# A nanobody against the sulfurtransferase GlpE

## The starting design

The starting design is a 115-residue nanobody that rests all three CDR loops, and a little framework, against the thiosulfate sulfurtransferase GlpE from an unclassified Bacteroidota organism.

Target: MIKHLVSVLLILLTIHSASMSQESVPVAKNVNAAEFAKLIASKAGIILDVRTAPEVKKGAIANSVNIDFFADDFAAQISKLDKNKPVYVYCASGGRSGEAMEMMSKLGFKTIYNLEGGYSAWLKMHPAK

Starting nanobody: QVQLQESGGGLVQAGGSLRLSCAVSGITLEILYMYWYRQAPGKQRELVAIISIGGIAKYADSAKGRFTISRDNTKNTVYLQMDNLKPEDTAVYYCNAEDDLGGYWGQGTQVTVSS

Structure prediction before any mutation:
Amino acid sequence: MIKHLVSVLLILLTIHSASMSQESVPVAKNVNAAEFAKLIASKAGIILDVRTAPEVKKGAIANSVNIDFFADDFAAQISKLDKNKPVYVYCASGGRSGEAMEMMSKLGFKTIYNLEGGYSAWLKMHPAK
Amino acid sequence: QVQLQESGGGLVQAGGSLRLSCAVSGITLEILYMYWYRQAPGKQRELVAIISIGGIAKYADSAKGRFTISRDNTKNTVYLQMDNLKPEDTAVYYCNAEDDLGGYWGQGTQVTVSS
């Protein structure tokens, strides 16, 4: 009797612990260049450059993927990204990428970080040689 | 020296219209992405409208259907036509420009919409 009671209690405790859901709270927020650099170092998600191709040719954050914010099919291209992975989005000064972050949030992306001050702020931390 | 100068703000009754202008000097508008932002008292600055170098416009949800951004490269000027104004549109409106290296800001123009 005591063995079954302890076994049931242990099973209930493990079921209770295993059944406790982790809070899954969507994140859409602006971060500064130092925070952005720390976040992208994890390689957990995609670095998204929403500038034009000519802007990207002049310099971009390493390993970024470019989808032009003003492309006719921008929303369609964004919708192909994995919504369960973090997106680290930037543009030249944060305007286009802030709007892109708002769109991605409405499309169901779980975690989005916008680089405050854009590529300009990035360059101040990482000056070109 | 690059300068952005906003004008056209003022007091207007709800339902009215205003046209804001942003005159750009020291740089050609043809290489700039242009933005209108606004900041209401006690609130964070928010994007209103964007116009690309090629003239493609995008709007914040609060502006869609009421506001129109346009550019006139011959006058080196960007406009924000604001129609059907609401008291919630009361704010300082800022012109902002981006080239491929950074951005420039105007000093702002006050828009006040009375009920």

Residues are numbered sequentially along each chain, not by an antibody scheme. Every structure and binding verdict here is computed, not measured.

The binder's Tyr33, Ile50, Ser52, Ile56 and Lys58 gather around the target's loop residue Phe70. Binder Tyr35 and Leu47 lie against target Gly95 and Glu99, both helical. In CDR3, Glu98 hydrogen-bonds to target Ser93 and pairs with target Arg96, while Asp100 pairs with the target's own Lys58.

Each mutant is made from, and compared with, the baseline: the best design so far. Replacements are always in the binder.

## The aromatic patch and CDR3

Q: What is the predicted binding outcome of Tyr33Met with Lys58Trp?

A: Improved binding, and this mutant becomes the baseline. In CDR1, Tyr33 touches target Thr52, Glu55, Phe70 and Arg96, whereas Met33 keeps only Phe70. In CDR2, Trp58 gives up lysine's hydrogen bond to the target's Phe69 backbone, retains packing on Phe69 and Phe70, and reaches target Glu99. Binder Asp61 loses its salt bridge to target Lys106. A broad ring beside a flexible methionine plausibly suits the phenylalanines, though this mutant cannot apportion the credit.

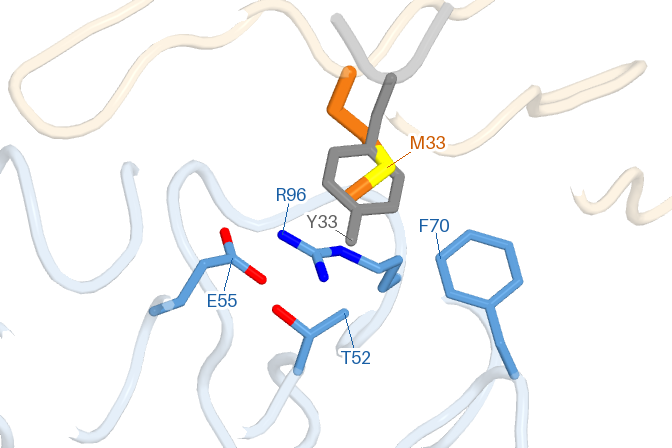
Tyr33Met beside target Thr52, Glu55, Phe70 and Arg96, with the old side chain gray, the new one orange and target residues blue. Throughout, dashed lines are the polar contacts of just the one model drawn; the text follows the consensus of the predictions, so the two can differ.

Q: How do Glu98His and Leu101Gln affect the computed favourability of binding?

A: It falls steeply, and no reliable pose emerges. In the baseline, CDR3's Glu98 packs against target Ala92 and Ser93, hydrogen-bonds to Ser93 and pairs with Arg96, while the Leu101 backbone bonds to target Ser120. Histidine lacks the negative charge for that pairing, a likely cause, although Gln101 may contribute.

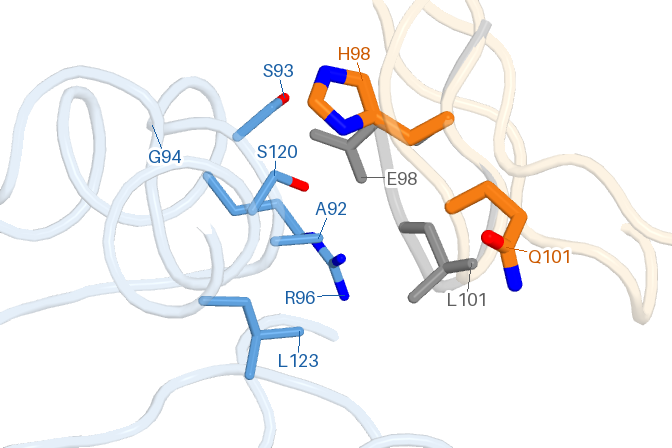
Glu98His and Leu101Gln laid onto the baseline pose, near target Ala92, Ser93, Arg96 and Ser120.

Q: Does Gly103Ser leave the predicted affinity intact?

A: It actually increases, and Ser103 is carried forward. Gly103 in CDR3 has no lasting target contact, and serine only grazes target Ser93. So faint a contact explains little; serine may instead restrict a flexible loop.

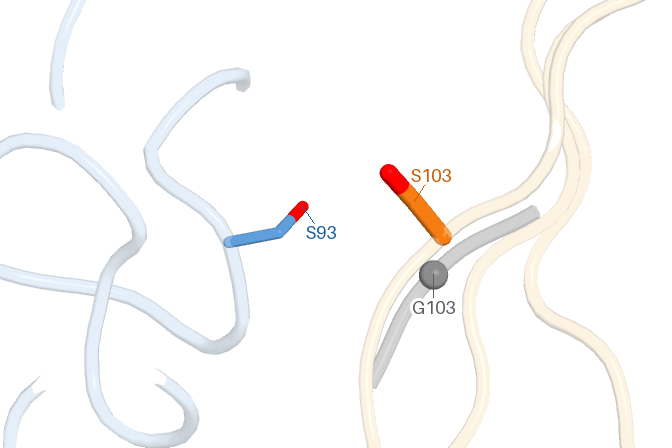
Gly103Ser beside target Ser93.

Q: How is binding predicted to fare with Ser52Asp and Asp99Ala?

A: It is badly impaired, with no dependable pose, so the baseline stands. Ser52 in CDR2 lies against target Phe70, while Asp99 in CDR3 only brushes target Ser120. A carboxylate beside a hydrophobic ring is probably costly, but Asp99 could also help shape its loop.

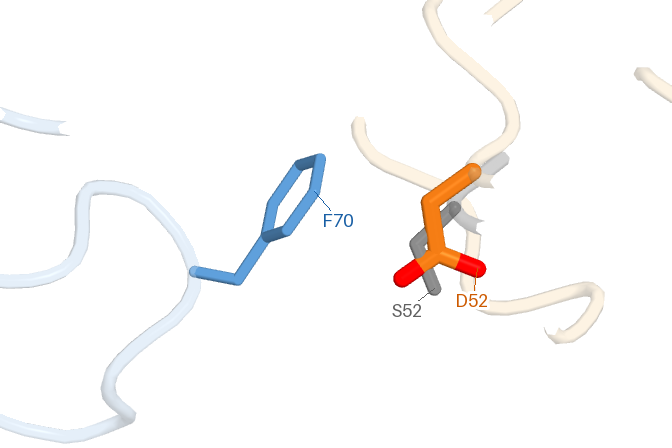
Ser52Asp beside target Phe70.

## CDR1 and its neighbours

Q: What do Tyr35Thr and Gly102Val do to the modelled favourability of binding?

A: It goes down sharply. Tyr35 in CDR1 hydrogen-bonds to target Arg96, and Gly102 in CDR3 grazes target Ser120; neither new residue holds a contact. Binder Glu98 also loses its packing on target Ala92 and Ser93 and its bond to the Ser93 backbone. Gains elsewhere, including the restored Asp61 salt bridge, do not compensate. Threonine may be too short, or valine may distort the loop.

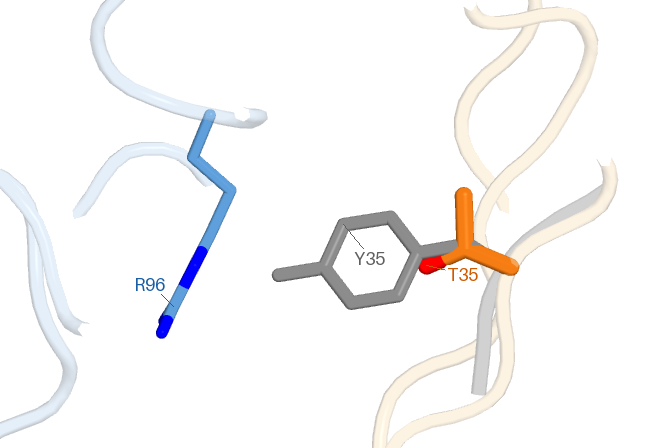
Tyr35Thr beside target Arg96.

Q: Is the predicted affinity preserved with Leu32Gln?

A: Better than preserved: it rises, giving a new baseline. Leu32 in CDR1 makes no persistent target contact, while glutamine just reaches target Lys58. Binder Met33 now packs on target Arg96, although Glu98 loses its bond to the target's Ser93 backbone. A polar amide may suit this charged edge better than leucine, but the contacts offer only weak evidence.

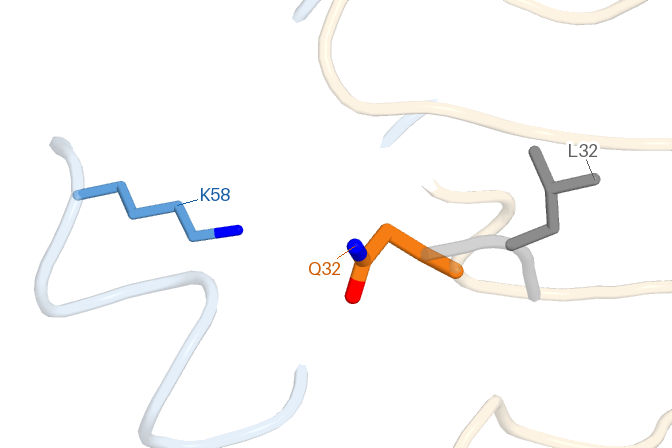
Leu32Gln beside target Lys58.

Q: What binding outcome is computed for Met33Phe with Leu101Ile?

A: Severely impaired binding. Phe33 keeps methionine's contacts with target Phe70 and Arg96 and adds Glu55, but binder Trp58 comes away from Phe70. Ile101 loses the backbone hydrogen bond to target Ser120, and binder Glu98 stops packing on target Ala92. Crowding by the ring or a shift in CDR3 could be responsible.

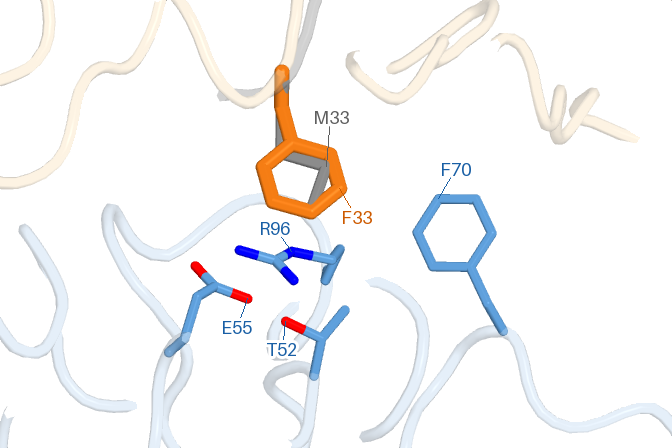
Met33Phe among target Thr52, Glu55, Phe70 and Arg96.

Q: How does the predicted favourability of binding respond to Tyr35Ser and Asp100Val?

A: It drops a long way, and the pose becomes uncertain. The baseline's Tyr35 rests on target Gly95 and bonds to Arg96, while Asp100 in CDR3 forms a salt bridge with target Lys58. Serine lacks the reach and valine the charge, so either could account for the loss.

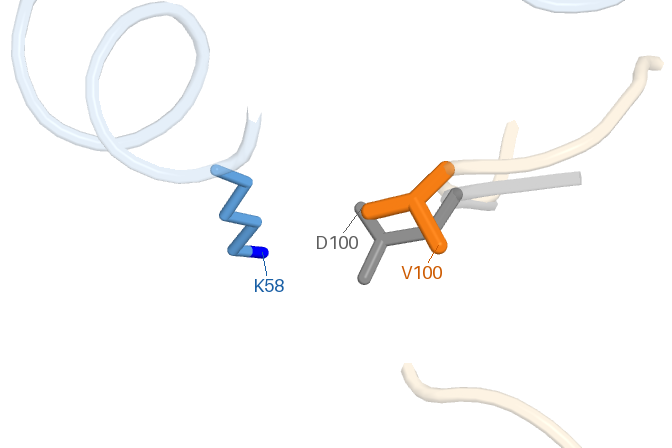
Asp100Val laid onto the baseline pose, beside target Lys58.

## CDR2 and the arginine site

Q: Does the computed affinity survive Trp58Lys?

A: No, it falls greatly. Lysine regains the hydrogen bond to the target's Phe69 backbone and still touches both phenylalanines, but loses target Glu99. Binder Tyr35 stops bonding to target Arg96, and Ile50 trades target Phe69 for Arg96. This lone reversal shows that tryptophan matters in the present baseline, probably because a ring covers the patch better than a slender charged chain.

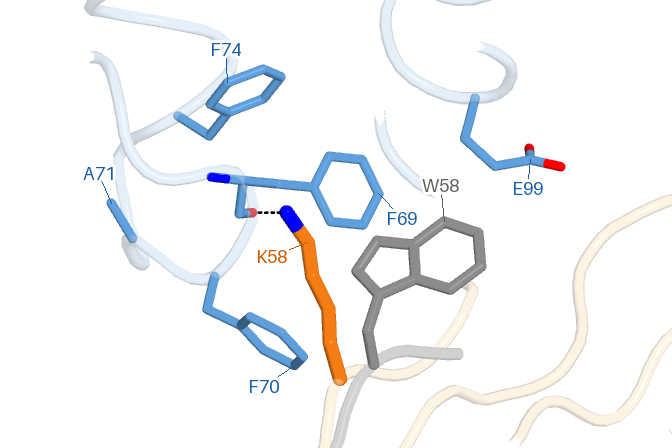
Trp58Lys near target Phe69, Phe70 and Glu99.

Q: What is the expected binding outcome of Tyr35Arg with Ile50Val?

A: Much weaker binding, in a different pose. Arg35 loses tyrosine's contacts with target Gly95 and Arg96 and merely skims target Asp72. Val50 in CDR2 keeps target Phe70 but not Phe69. Repulsion between the new arginine and target Arg96 is a reasonable suspicion, though not isolated here.

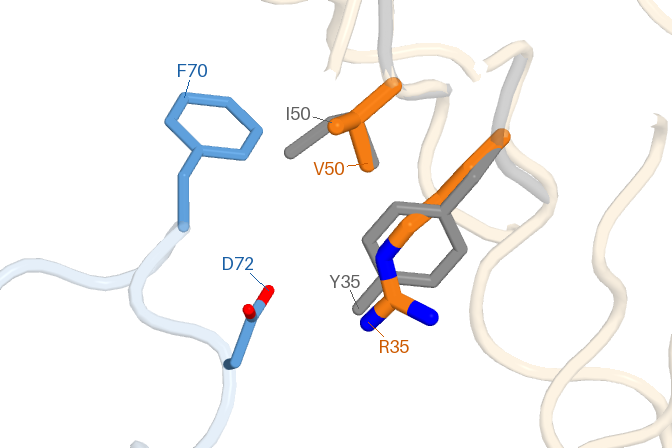
Ile50Val and Tyr35Arg near target Phe70 and Asp72, with the old binder laid onto the new pose.

Q: Where do Glu98Leu and Ser103His take the predicted favourability of binding?

A: Far downward, leaving no trustworthy pose. Leucine removes a negative charge close to target Glu55, but can neither pair with Arg96 nor hydrogen-bond to Ser93 through its side chain. Those attractions seem to outweigh the repulsion, although histidine also adds bulk where Ser103 just meets target Ser93.

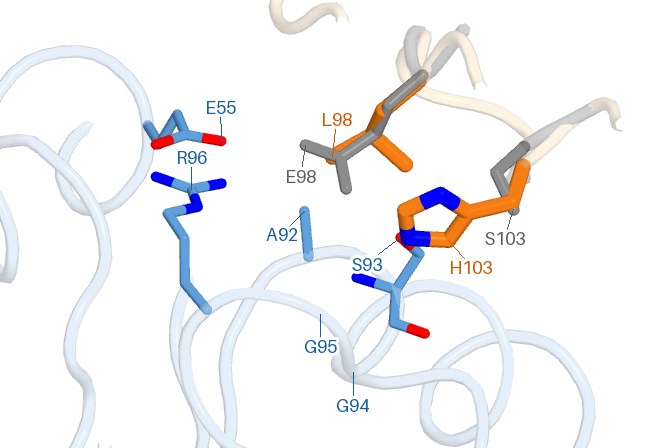
Glu98Leu and Ser103His laid onto the baseline pose, near target Glu55, Ser93 and Arg96.

Q: Do Tyr35Trp and Glu98Phe leave the modelled affinity intact?

A: No, it plunges, and the binder finds no settled pose. Both original residues engage target Arg96, Tyr35 by a hydrogen bond and Glu98 by a salt bridge. Aromatic rings can stack against arginine, but here they probably crowd it while removing its polar partners.

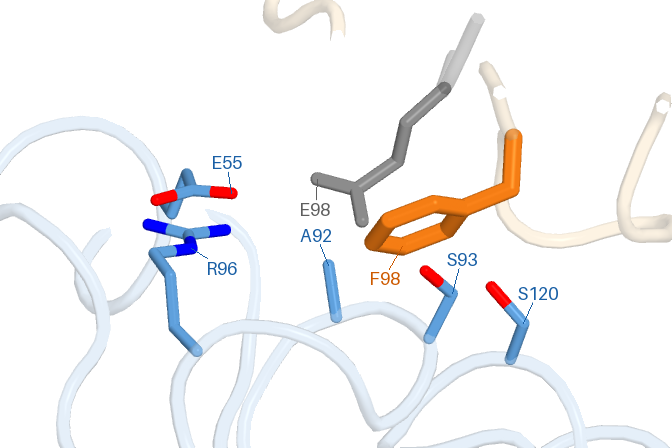
Glu98Phe laid onto the baseline pose, near target Ala92, Ser93, Arg96 and Ser120.

Q: How is the binding of Ile50Ala with Glu98Phe predicted to turn out?

A: Greatly impaired, again without a credible pose. Alanine removes most of the side chain that meets target Phe69 and Phe70, and phenylalanine removes the charge facing Arg96. Every mutant lacking Glu98 has lost its pose, which implicates the glutamate, though each carries another replacement too.

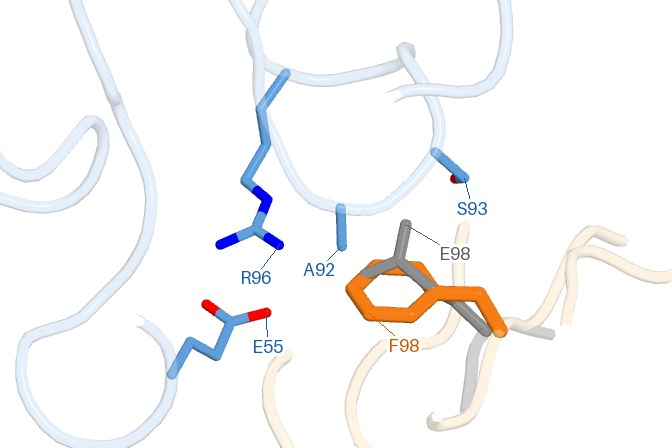
Glu98Phe laid onto the baseline pose, near target Glu55, Ala92, Ser93 and Arg96.

## The CDR1 edge and the phenylalanine pair

Q: How does Glu30Pro affect the computed favourability of binding?

A: It is essentially unaffected, and the baseline keeps Glu30. Neither residue at this CDR1 position holds a target contact, which probably explains the tolerance. Binder Glu98 regains its bond to the target's Ser93 backbone without evident benefit.

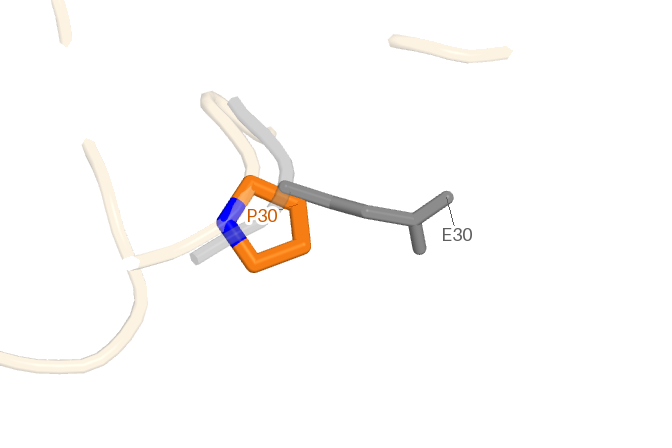
Glu30Pro, with no target residue close enough to be drawn.

Q: Does Met33Phe alone preserve the predicted affinity?

A: No, it drops substantially. The ring again adds target Glu55 to its contacts, while binder Ser52 and Trp58 both lose target Phe70. The earlier Leu101Ile is therefore unnecessary for a large loss. A rigid ring here seems to displace its neighbours from Phe70, whereas methionine can bend to accommodate them.

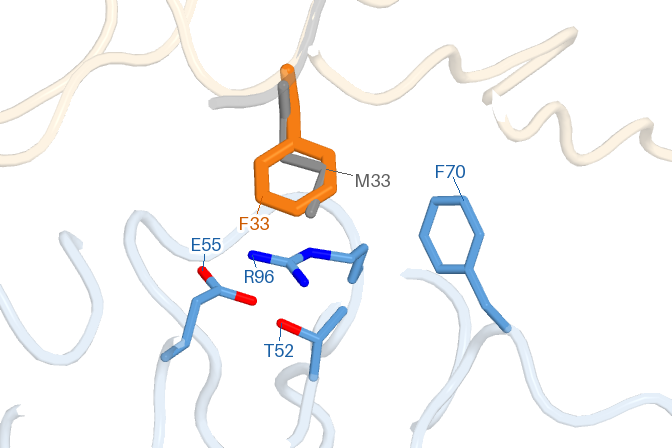
Met33Phe alone, among target Thr52, Glu55, Phe70 and Arg96.

Q: What binding outcome is predicted for Trp58Tyr?

A: About unchanged binding, so Trp58 stays. Tyrosine covers the same target residues, Phe69, Phe70 and Glu99, and adds a hydrogen bond to Glu99, while binder Tyr35 loses its bond to target Arg96. Set beside the lysine result, this suggests that an aromatic face is the important feature.

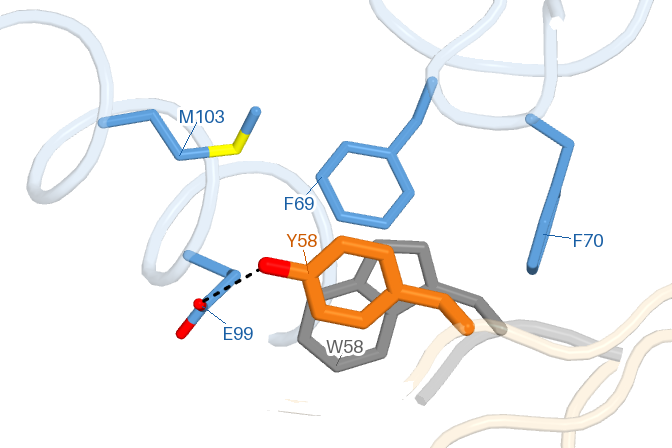
Trp58Tyr near target Phe69, Phe70, Glu99 and Met103.

Q: How do Ile50Val and Ile56Leu change the modelled favourability of binding?

A: It goes up, and both are kept. Val50 releases target Phe69 but holds Phe70, Leu56 in CDR2 maintains isoleucine's contact with Phe70, and binder Tyr35 gains packing on target Arg96. The reshaped hydrophobic pair may seat the binder better, though neither replacement can be credited alone. Valine is evidently acceptable here, which points toward Arg35 in the earlier change of pose.

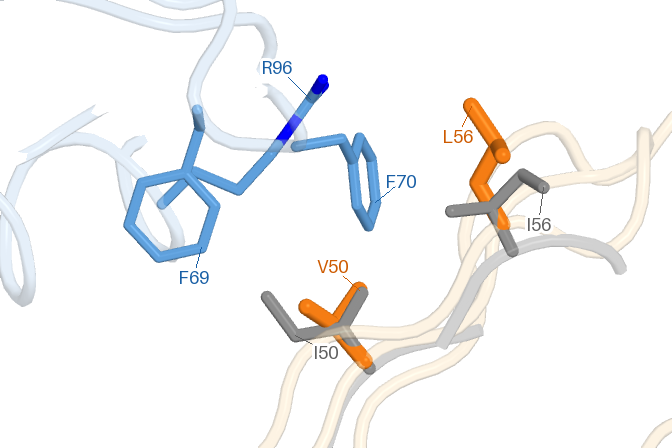
Ile50Val and Ile56Leu near target Phe69, Phe70 and Arg96.

## What the target wants

The best design overall carries Leu32Gln, Tyr33Met, Ile50Val, Ile56Leu, Lys58Trp and Gly103Ser. It is predicted to bind far better than the start, with a confidently modelled interface.

Final nanobody: QVQLQESGGGLVQAGGSLRLSCAVSGITLEIQMMYWYRQAPGKQRELVAVISIGGLAWYADSAKGRFTISRDNTKNTVYLQMDNLKPEDTAVYYCNAEDDLGSYWGQGTQVTVSS

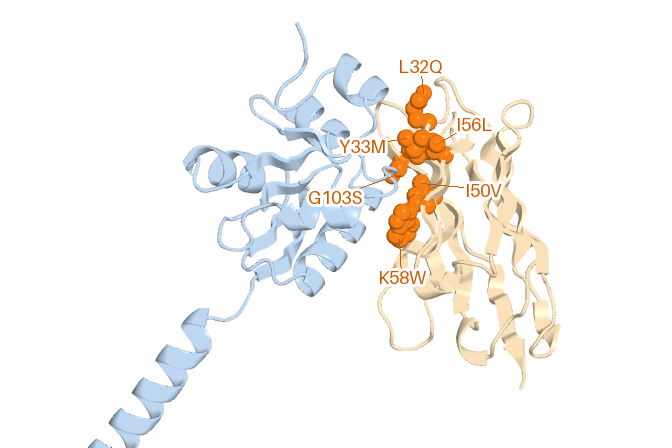
The final complex, with the target pale blue, the binder pale orange and side chains that differ from the start as orange spheres.

Around target Phe69 and Phe70, the predictions favor a close-fitting, uncharged surface: flexible methionine at binder position 33, aliphatic residues at 50 and 56, serine at 52, and tryptophan or tyrosine at 58. Phenylalanine at 33 and lysine at 58 each suffice for a large predicted loss.

At target Arg96 and Ser93, they favor keeping binder Glu98 for its charge and hydrogen bonds, and Tyr35 for its ring and hydroxyl. They also favor keeping Asp100 opposite target Lys58, with the backbone of binder residues 100 to 102 bonding to target Ser120. Replacing Tyr35, Glu98 or Asp100, or putting aspartate at 52, looks best avoided, although that evidence comes from paired replacements. At the rim, the predictions favor the polar Gln32 and Ser103, both of which help despite making only glancing contact.